# Side-chain replacements in a minibinder against a Streptomyces nucleic acid-binding protein

Target, a nucleic acid-binding protein from Streptomyces: MATTYEFPSDLLAGQEELHQVRAELSALLKRLPWSVEPMDGFSDDNGWRKAERPASPGWTADEQAEVEKLRQREHELAVFVSGHRFWAEVAAAERVEARMKLKHAHEETAEEQE

Starting design, an 87-residue minibinder: QSFYFKSKEEAIREISKRGIKEIEELKEEFKEEELRELLEKIKEAFEEKDYEKIEERLFELLLSPYYKQFPAIYTFLTEMMDKLIMI

Co-folded model of the target and the binder:
């Protein structure tokens, strides 16, 4: 009945930073062109059907470096969280639920139970 | 989609459902035939709900040039791998 898992504080902090990095990375990628290298646009011959895309100017070196920095940090945090020794203390049958609760810990543990 | 998966089978079922939908959307966005073939193979693995096959097909996409070239492919791949590592 409790919200049950007593996550170590470093695991909670790592998951929280991972969430923030992913949000920052997602927002950055949405602002960047659809391809890293410059590419011609395309459409289905008449220019308006389905998957129509304008030409992509590609990314600048600074944009590529910024994304790579965030990707690297995301990877480091994902490895830290998924490989944390805490998981060995959780019974195998409960690990999926425990990992899900960690991912949602900052959102709401609140509702005690329904 | 609920964010709670309490069992491996529930997780595979829901991840596969989302993966199929996302692949259908991605196939509309890209014309590269090799990429579309890889996406179709991943979709087939999701339709079978075969965890090992899903991992194998996602790994093929990871090794392709498209993962780094297209943000939409990177995002799809990393989100699916993150979900699969839980199970």

The site combines target loops bearing Trp34, Val36 and Met39, strands bearing Phe42 and Arg53, and helices bearing Leu25, Leu29, Arg71, Met100 and Lys103. Binder residues 29 to 31 meet the strands, 69 to 71 meet the loops, and Tyr74, Asp82 and both chain ends meet the helices.

None of these binders has been made or assayed; all structures and outcomes are computed. Each step modifies the current lead, initially the starting design.

## Step 1: p.Gln69Tyr and p.Tyr74Glu

This variant, set against the current lead, is predicted to be a far weaker binder. In the lead, binder Gln69 hydrogen-bonds to the backbone of target Val36 and Glu37, while binder Tyr74 rests on target Leu25 and Arg71 and hydrogen-bonds to target Glu74. The variant cannot be placed reliably, so its contacts are unknown. An acid near target Glu74 could be repelled, but either replacement may be responsible. Both are dropped.

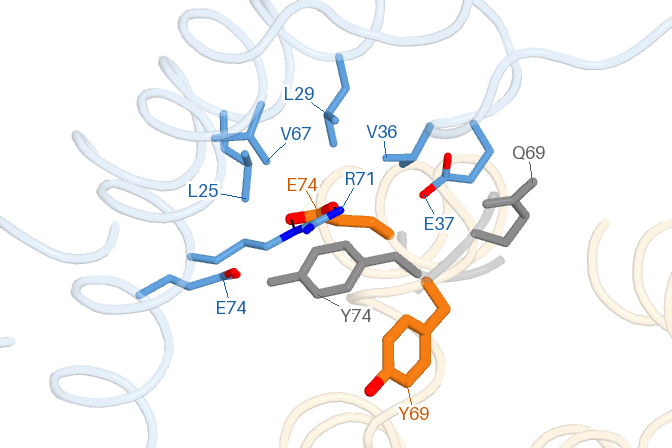
Binder p.Gln69Tyr and p.Tyr74Glu, with old side chains gray, new ones orange, and target residues including Val36, Arg71 and Glu74 blue. Throughout, dashed lines are the polar contacts of just the one model drawn; some don't hold up in repeat predictions, and the text doesn't count them.

## Step 2: p.Glu29Phe and p.Lys68Arg

For predicted binding, this pair is beneficial. In binder helix 1, Glu29 forms a salt bridge with target Arg53, whereas Phe29 lies against both Arg53 and target Trp34. An aromatic ring suits the flat faces of tryptophan and arginine. In helix 4, Lys68 only grazes target Val36, while Arg68 pairs with target Glu68. This step cannot divide the credit, and both replacements enter the lead.

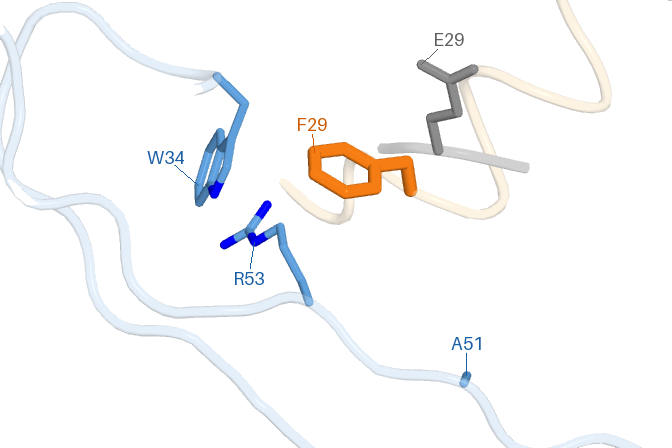
Binder p.Glu29Phe beside target Trp34, Ala51 and Arg53.

## Step 3: p.Gln69His

Here the prediction is essentially no change from the current lead. Histidine in binder helix 4 preserves the backbone hydrogen bond with target Val36 but loses contact with target Glu37, and binder Tyr4 leaves target Met100. A bond between backbones needs no particular side chain, which may explain the tolerance. Gln69 stays.

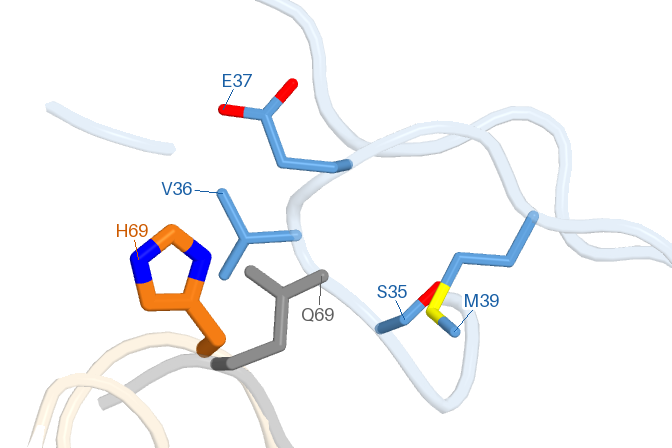
Binder p.Gln69His with target Ser35, Val36, Glu37 and Met39.

## Step 4: p.Lys31Ser and p.Tyr67Gly

The computed consequence of these replacements is that binding worsens. Binder loop residue 31 still meets target Phe42, while residue 67 loses its faint touch on target Arg71. The binder shifts, gaining contacts with target Trp48 and Arg49 but losing others, including the salt bridge from binder Glu32 to target Arg53. Glycine may loosen helix 4, though its effect is not isolated. Neither replacement is kept.

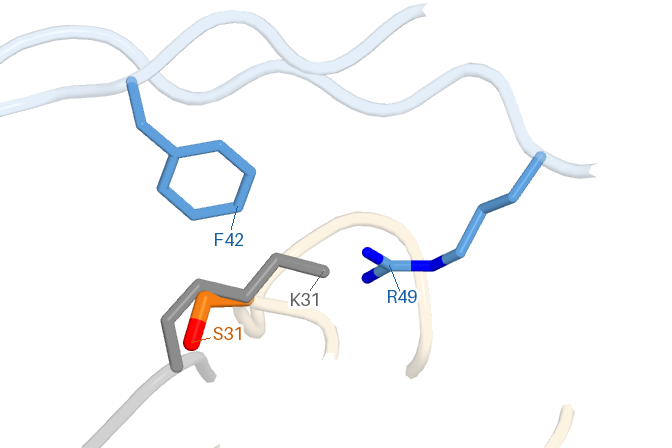
Binder p.Lys31Ser near target Phe42 and Arg49.

## Step 5: p.Phe29His and p.Tyr74Gly

Set against the current lead, this variant is modelled as a weaker binder. Binder His29 trades packing against target Trp34 and Arg53 for a backbone hydrogen bond to Arg53. In helix 5, Gly74 gives up the tyrosine's contacts with target Leu25, Leu29 and Glu74 and scarcely reaches Arg71. Lost packing at either position could account for the decline. The lead is unchanged.

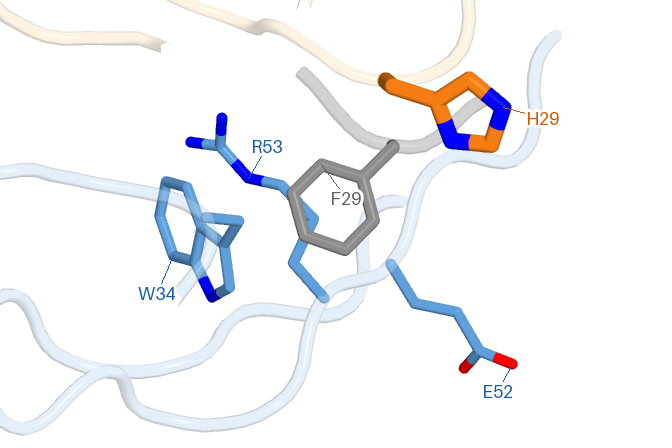
Binder p.Phe29His with target Trp34, Glu52 and Arg53.

## Step 6: p.Phe29Tyr and p.Tyr74Trp

For binding to the target, this pair is predicted to be very harmful. Binder Tyr29 retains target Trp34 and Arg53. Binder Trp74 retains target Leu25, Leu29 and Arg71, without the hydrogen bond to target Glu74. These contacts do not explain so large a loss. The bulkier indole or the added hydroxyl may fit poorly, and both are discarded.

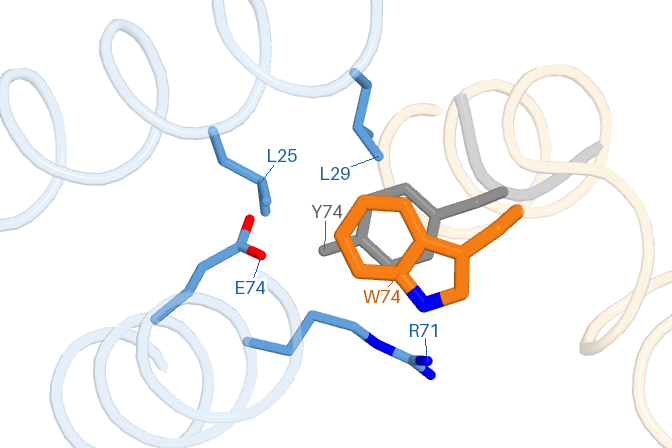
Binder p.Tyr74Trp among target Leu25, Leu29, Arg71 and Glu74.

## Step 7: p.Phe29Trp and p.Phe70Tyr

The computed result is no appreciable change from the current lead. Binder Trp29 covers target Trp34 and Arg53 and extends to Pro54. In the loop before helix 5, binder Tyr70 meets target Trp34, Ser35 and Met39 just as phenylalanine does. Both positions seem to have room for a larger aromatic, but the lead keeps its phenylalanines.

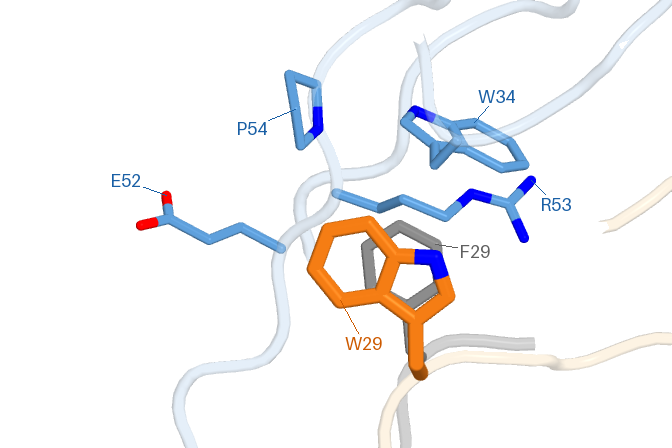
Binder p.Phe29Trp beside target Trp34, Arg53 and Pro54.

## Step 8: p.Arg68Lys and p.Phe70Tyr

With these replacements, predicted binding holds. Binder Lys68 loses the salt bridge to target Glu68 and merely brushes target Val36 and Arg71, while binder Tyr70 again preserves the ring's contacts. Unless the effects cancel, that bridge appears to contribute little. Neither is carried forward.

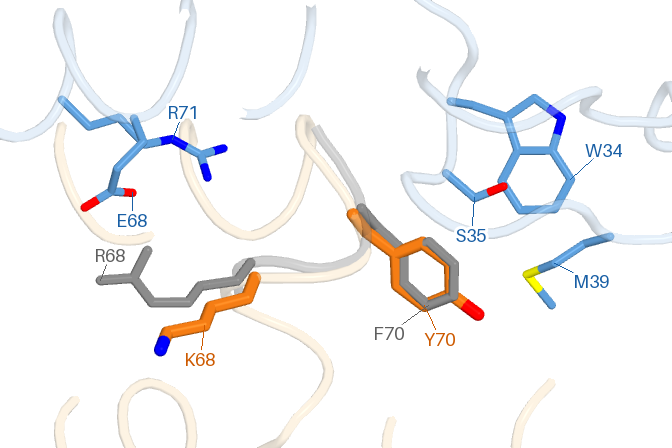
Binder p.Phe70Tyr and p.Arg68Lys with target Trp34, Met39, Glu68 and Arg71.

## Step 9: p.Lys83Gly

This variant is expected to bind more strongly than the current lead. Position 83, late in binder helix 5, makes no lasting target contact as lysine or glycine, so the contacts offer no explanation. Conceivably it helps to remove a positive charge next to binder Asp82, which engages target Arg22 and Lys103. Gly83 joins the lead.

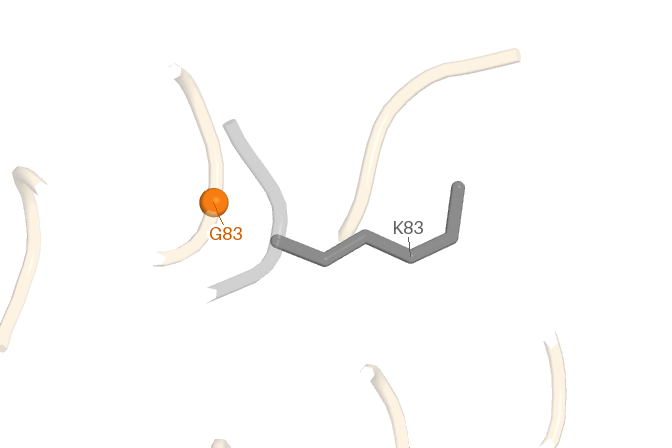
Binder p.Lys83Gly, with no target residue near enough to draw.

## Step 10: p.Arg68Lys and p.Asp82Glu

For modelled binding, this pair is inconsequential. Binder Lys68 again forfeits the bridge to target Glu68. In helix 5, Asp82 forms salt bridges with target Arg22 and Lys103; the longer Glu82 keeps the former and meets Lys103 through a backbone hydrogen bond. Either acid appears to suit this basic patch. The lead stands.

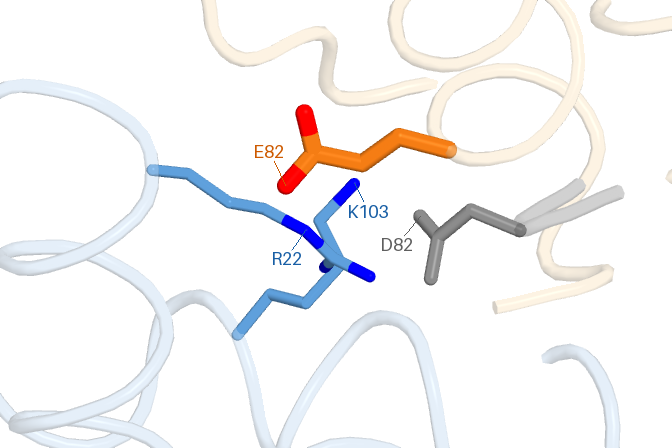
Binder p.Asp82Glu with target Arg22 and Lys103.

## Step 11: p.Tyr4Met and p.Arg68Pro

The prediction for this pair is about level with the current lead. In the binder's N-terminal loop, Met4 lies against target Met100 and His104 as tyrosine does, suggesting that a ring is optional. Binder Pro68 loses the bridge to target Glu68 but also removes a positive charge close to target Arg71. Neither is adopted.

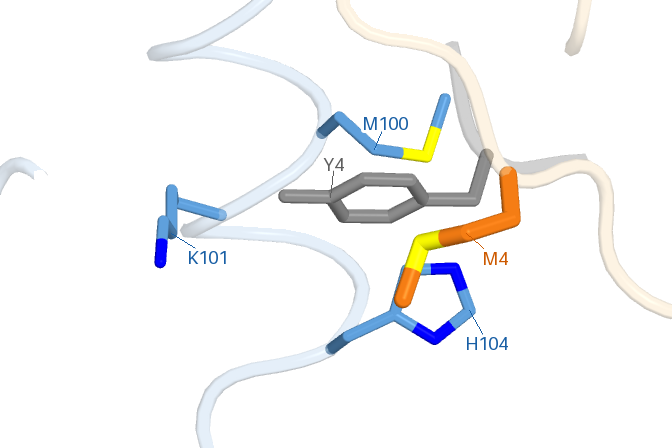
Binder p.Tyr4Met near target Met100, Lys101 and His104.

## Step 12: p.Arg68Lys

When this replacement is made alone, computed binding holds. Binder Arg68 is attracted to target Glu68 but sits near the like charge of target Arg71; lysine only skims target Val36 and Arg71. Attraction and repulsion may roughly cancel, and the result points to Phe29 as the likelier source of the gain in step 2. Arg68 remains.

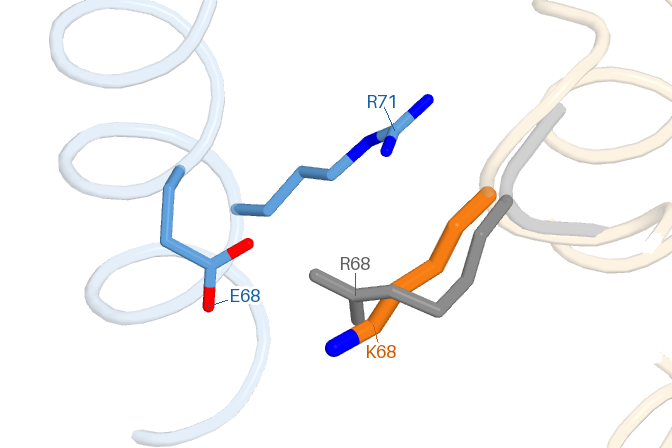
Binder p.Arg68Lys beside target Glu68 and Arg71.

## Step 13: p.Glu28Lys and p.Lys31Leu

Compared with the current lead, this variant is predicted to be an equivalent binder. Reversing the charge at binder position 28, in helix 1, removes a salt bridge to target Arg49. Binder Leu31 keeps contact with target Phe42 and adds target Arg53. The effects may be small or may offset each other, and neither replacement is retained.

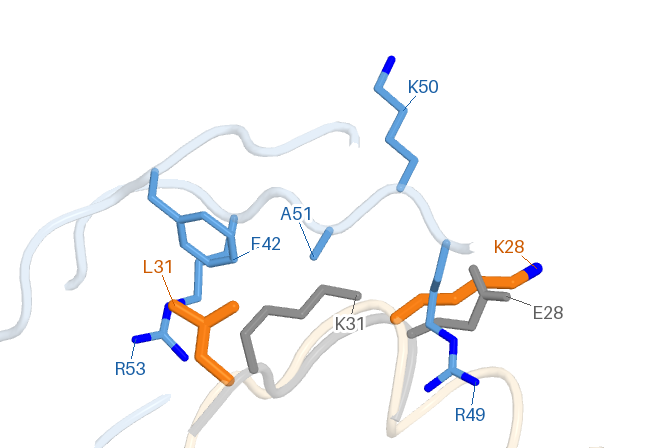
Binder p.Lys31Leu and p.Glu28Lys with target Phe42, Arg49 and Arg53.

## Step 14: p.Tyr67Ala and p.Thr75Leu

For expected affinity, these replacements are beneficial. Binder residue 67 hardly reaches target Arg71 before or after. In helix 5, Thr75 only grazes target Leu29, whereas Leu75 settles against target Ser26, Leu29 and Lys30. Binder Asp82 and Ile87 also gain backbone hydrogen bonds to target Lys103. A longer nonpolar side chain covering the target helix is a plausible cause, although Leu75 is not tried alone. Both replacements enter the lead.

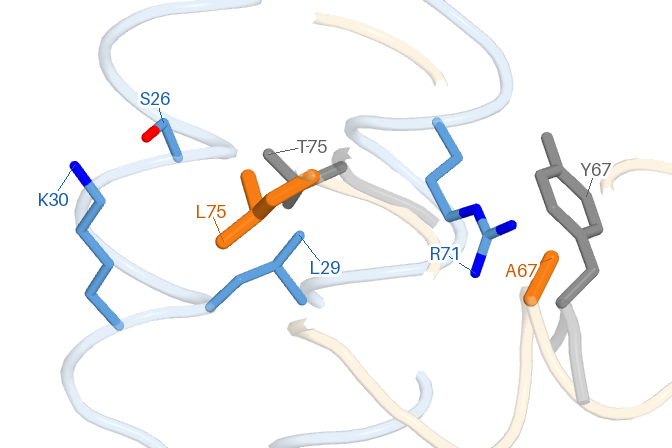
Binder p.Thr75Leu and p.Tyr67Ala with target Ser26, Leu29, Lys30 and Arg71.

## Step 15: p.Tyr74Asp

The modelled outcome is a regression from the current lead. Binder Asp74 still touches target Leu29 and gains a salt bridge to target Arg71, but loses target Leu25 and Glu74. The bridge apparently cannot repay the cost of replacing a ring with a small charged group among leucines and near another acid. Tyr74 stays.

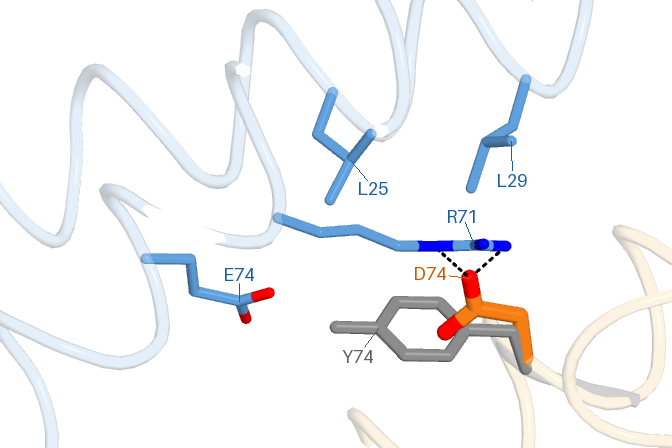
Binder p.Tyr74Asp among target Leu25, Leu29, Arg71 and Glu74.

## Step 16: p.Ser2Arg

The predicted consequence here is that binding holds. Binder Ser2 lightly touches target His104, while Arg2 forms a salt bridge with target Glu107. Elsewhere, the bridge from binder Glu28 to target Arg49 disappears. An ion pair at a chain end probably gains little over interactions with water. The lead keeps Ser2.

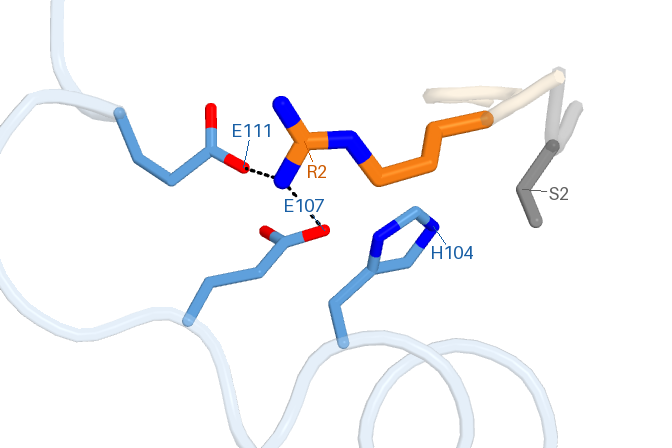
Binder p.Ser2Arg near target His104, Glu107 and Glu111.

## Step 17: p.Glu28Lys and p.Glu79Lys

This variant is computed to bind about as well as the current lead. Binder Lys28 loses the pairing with target Arg49, and position 79 in helix 5 has no persistent target contact with either charge. As in step 13, the Arg49 bridge looks dispensable. Both glutamates remain.

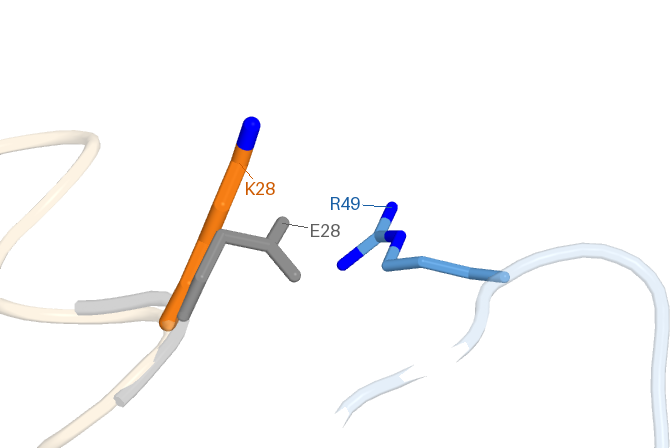
Binder p.Glu28Lys with target Arg49.

## Step 18: p.Tyr74His

For predicted binding, this replacement makes little difference. Binder His74 rests on target Leu29 and Arg71 and hydrogen-bonds to Arg71, giving up target Leu25 and Glu74. Aspartate loses those same partners and fares worse, so a modest, largely neutral ring seems to matter more than the bond to target Glu74. The lead retains tyrosine.

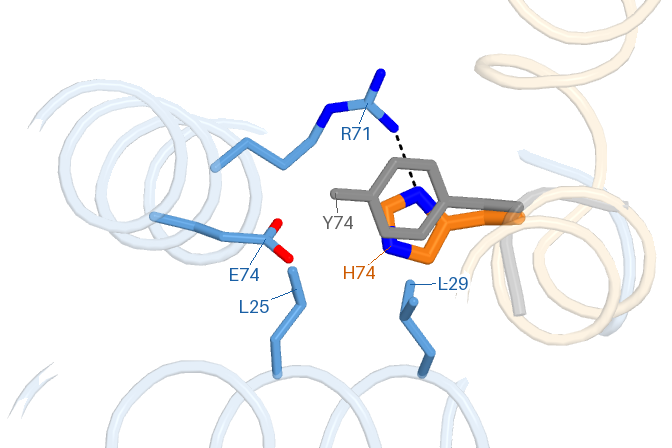
Binder p.Tyr74His among target Leu25, Leu29, Arg71 and Glu74.

## Step 19: p.Ala67Leu and p.Ile85Leu

The expected result is no real change from the current lead. Binder residue 67 stays at the fringe of target Arg71. In the C-terminal loop, Leu85 keeps isoleucine's contacts with target Arg99 and Met100, adding target Val96 and a backbone hydrogen bond to Arg99. Either aliphatic side chain seems adequate there, and neither replacement is kept.

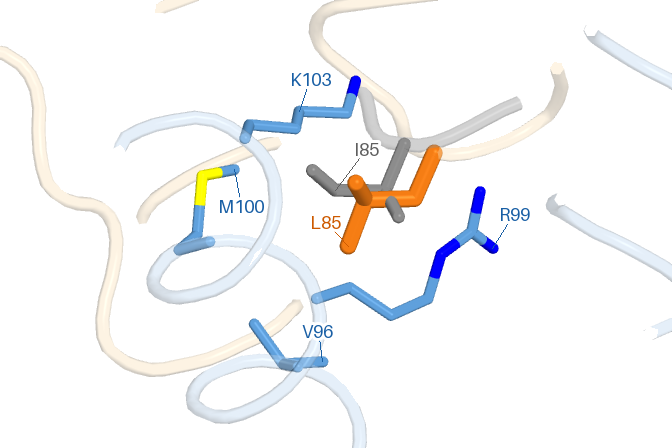
Binder p.Ile85Leu with target Val96, Arg99, Met100 and Lys103.

## The resulting design

The best design is the lead from step 14, carrying p.Glu29Phe, p.Tyr67Ala, p.Lys68Arg, p.Thr75Leu and p.Lys83Gly. It is predicted to bind far better than the start, and its interface is modelled with confidence.

Final sequence: QSFYFKSKEEAIREISKRGIKEIEELKEFFKEEELRELLEKIKEAFEEKDYEKIEERLFELLLSPYARQFPAIYLFLTEMMDGLIMI

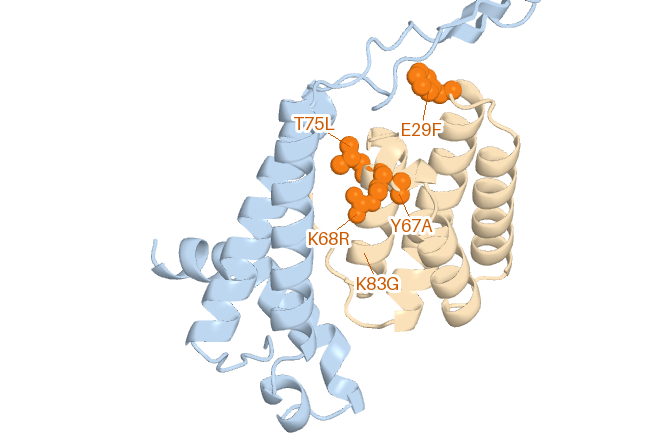
The whole final complex, with the target pale blue, the binder pale orange and side chains that differ from the start as orange spheres.

## What this target wants from a binder

The predictions favor nonpolar packing around target Trp34 and Leu29. Binder position 29 suits phenylalanine or tryptophan against target Trp34 and Arg53, position 70 takes phenylalanine or tyrosine, and position 74 prefers tyrosine or histidine. Leu75, introduced together with Ala67, extends this surface along the target helix. Binder Pro71, never varied, lies within the same patch, and the backbone at 69 bonds to target Val36.

At the edges, the predictions accept tyrosine or methionine at binder position 4, either acid at 82, and isoleucine or leucine at 85. They prefer glycine to lysine at 83, for reasons the contacts do not show. Salt bridges from positions 2, 28 and 68 appear to add little.

The clearest replacement to avoid is aspartate at binder position 74. Glutamate, glycine and tryptophan there also occur only in variants predicted to bind more weakly, each alongside another replacement, and the predictions likewise disfavor Ser31 combined with Gly67.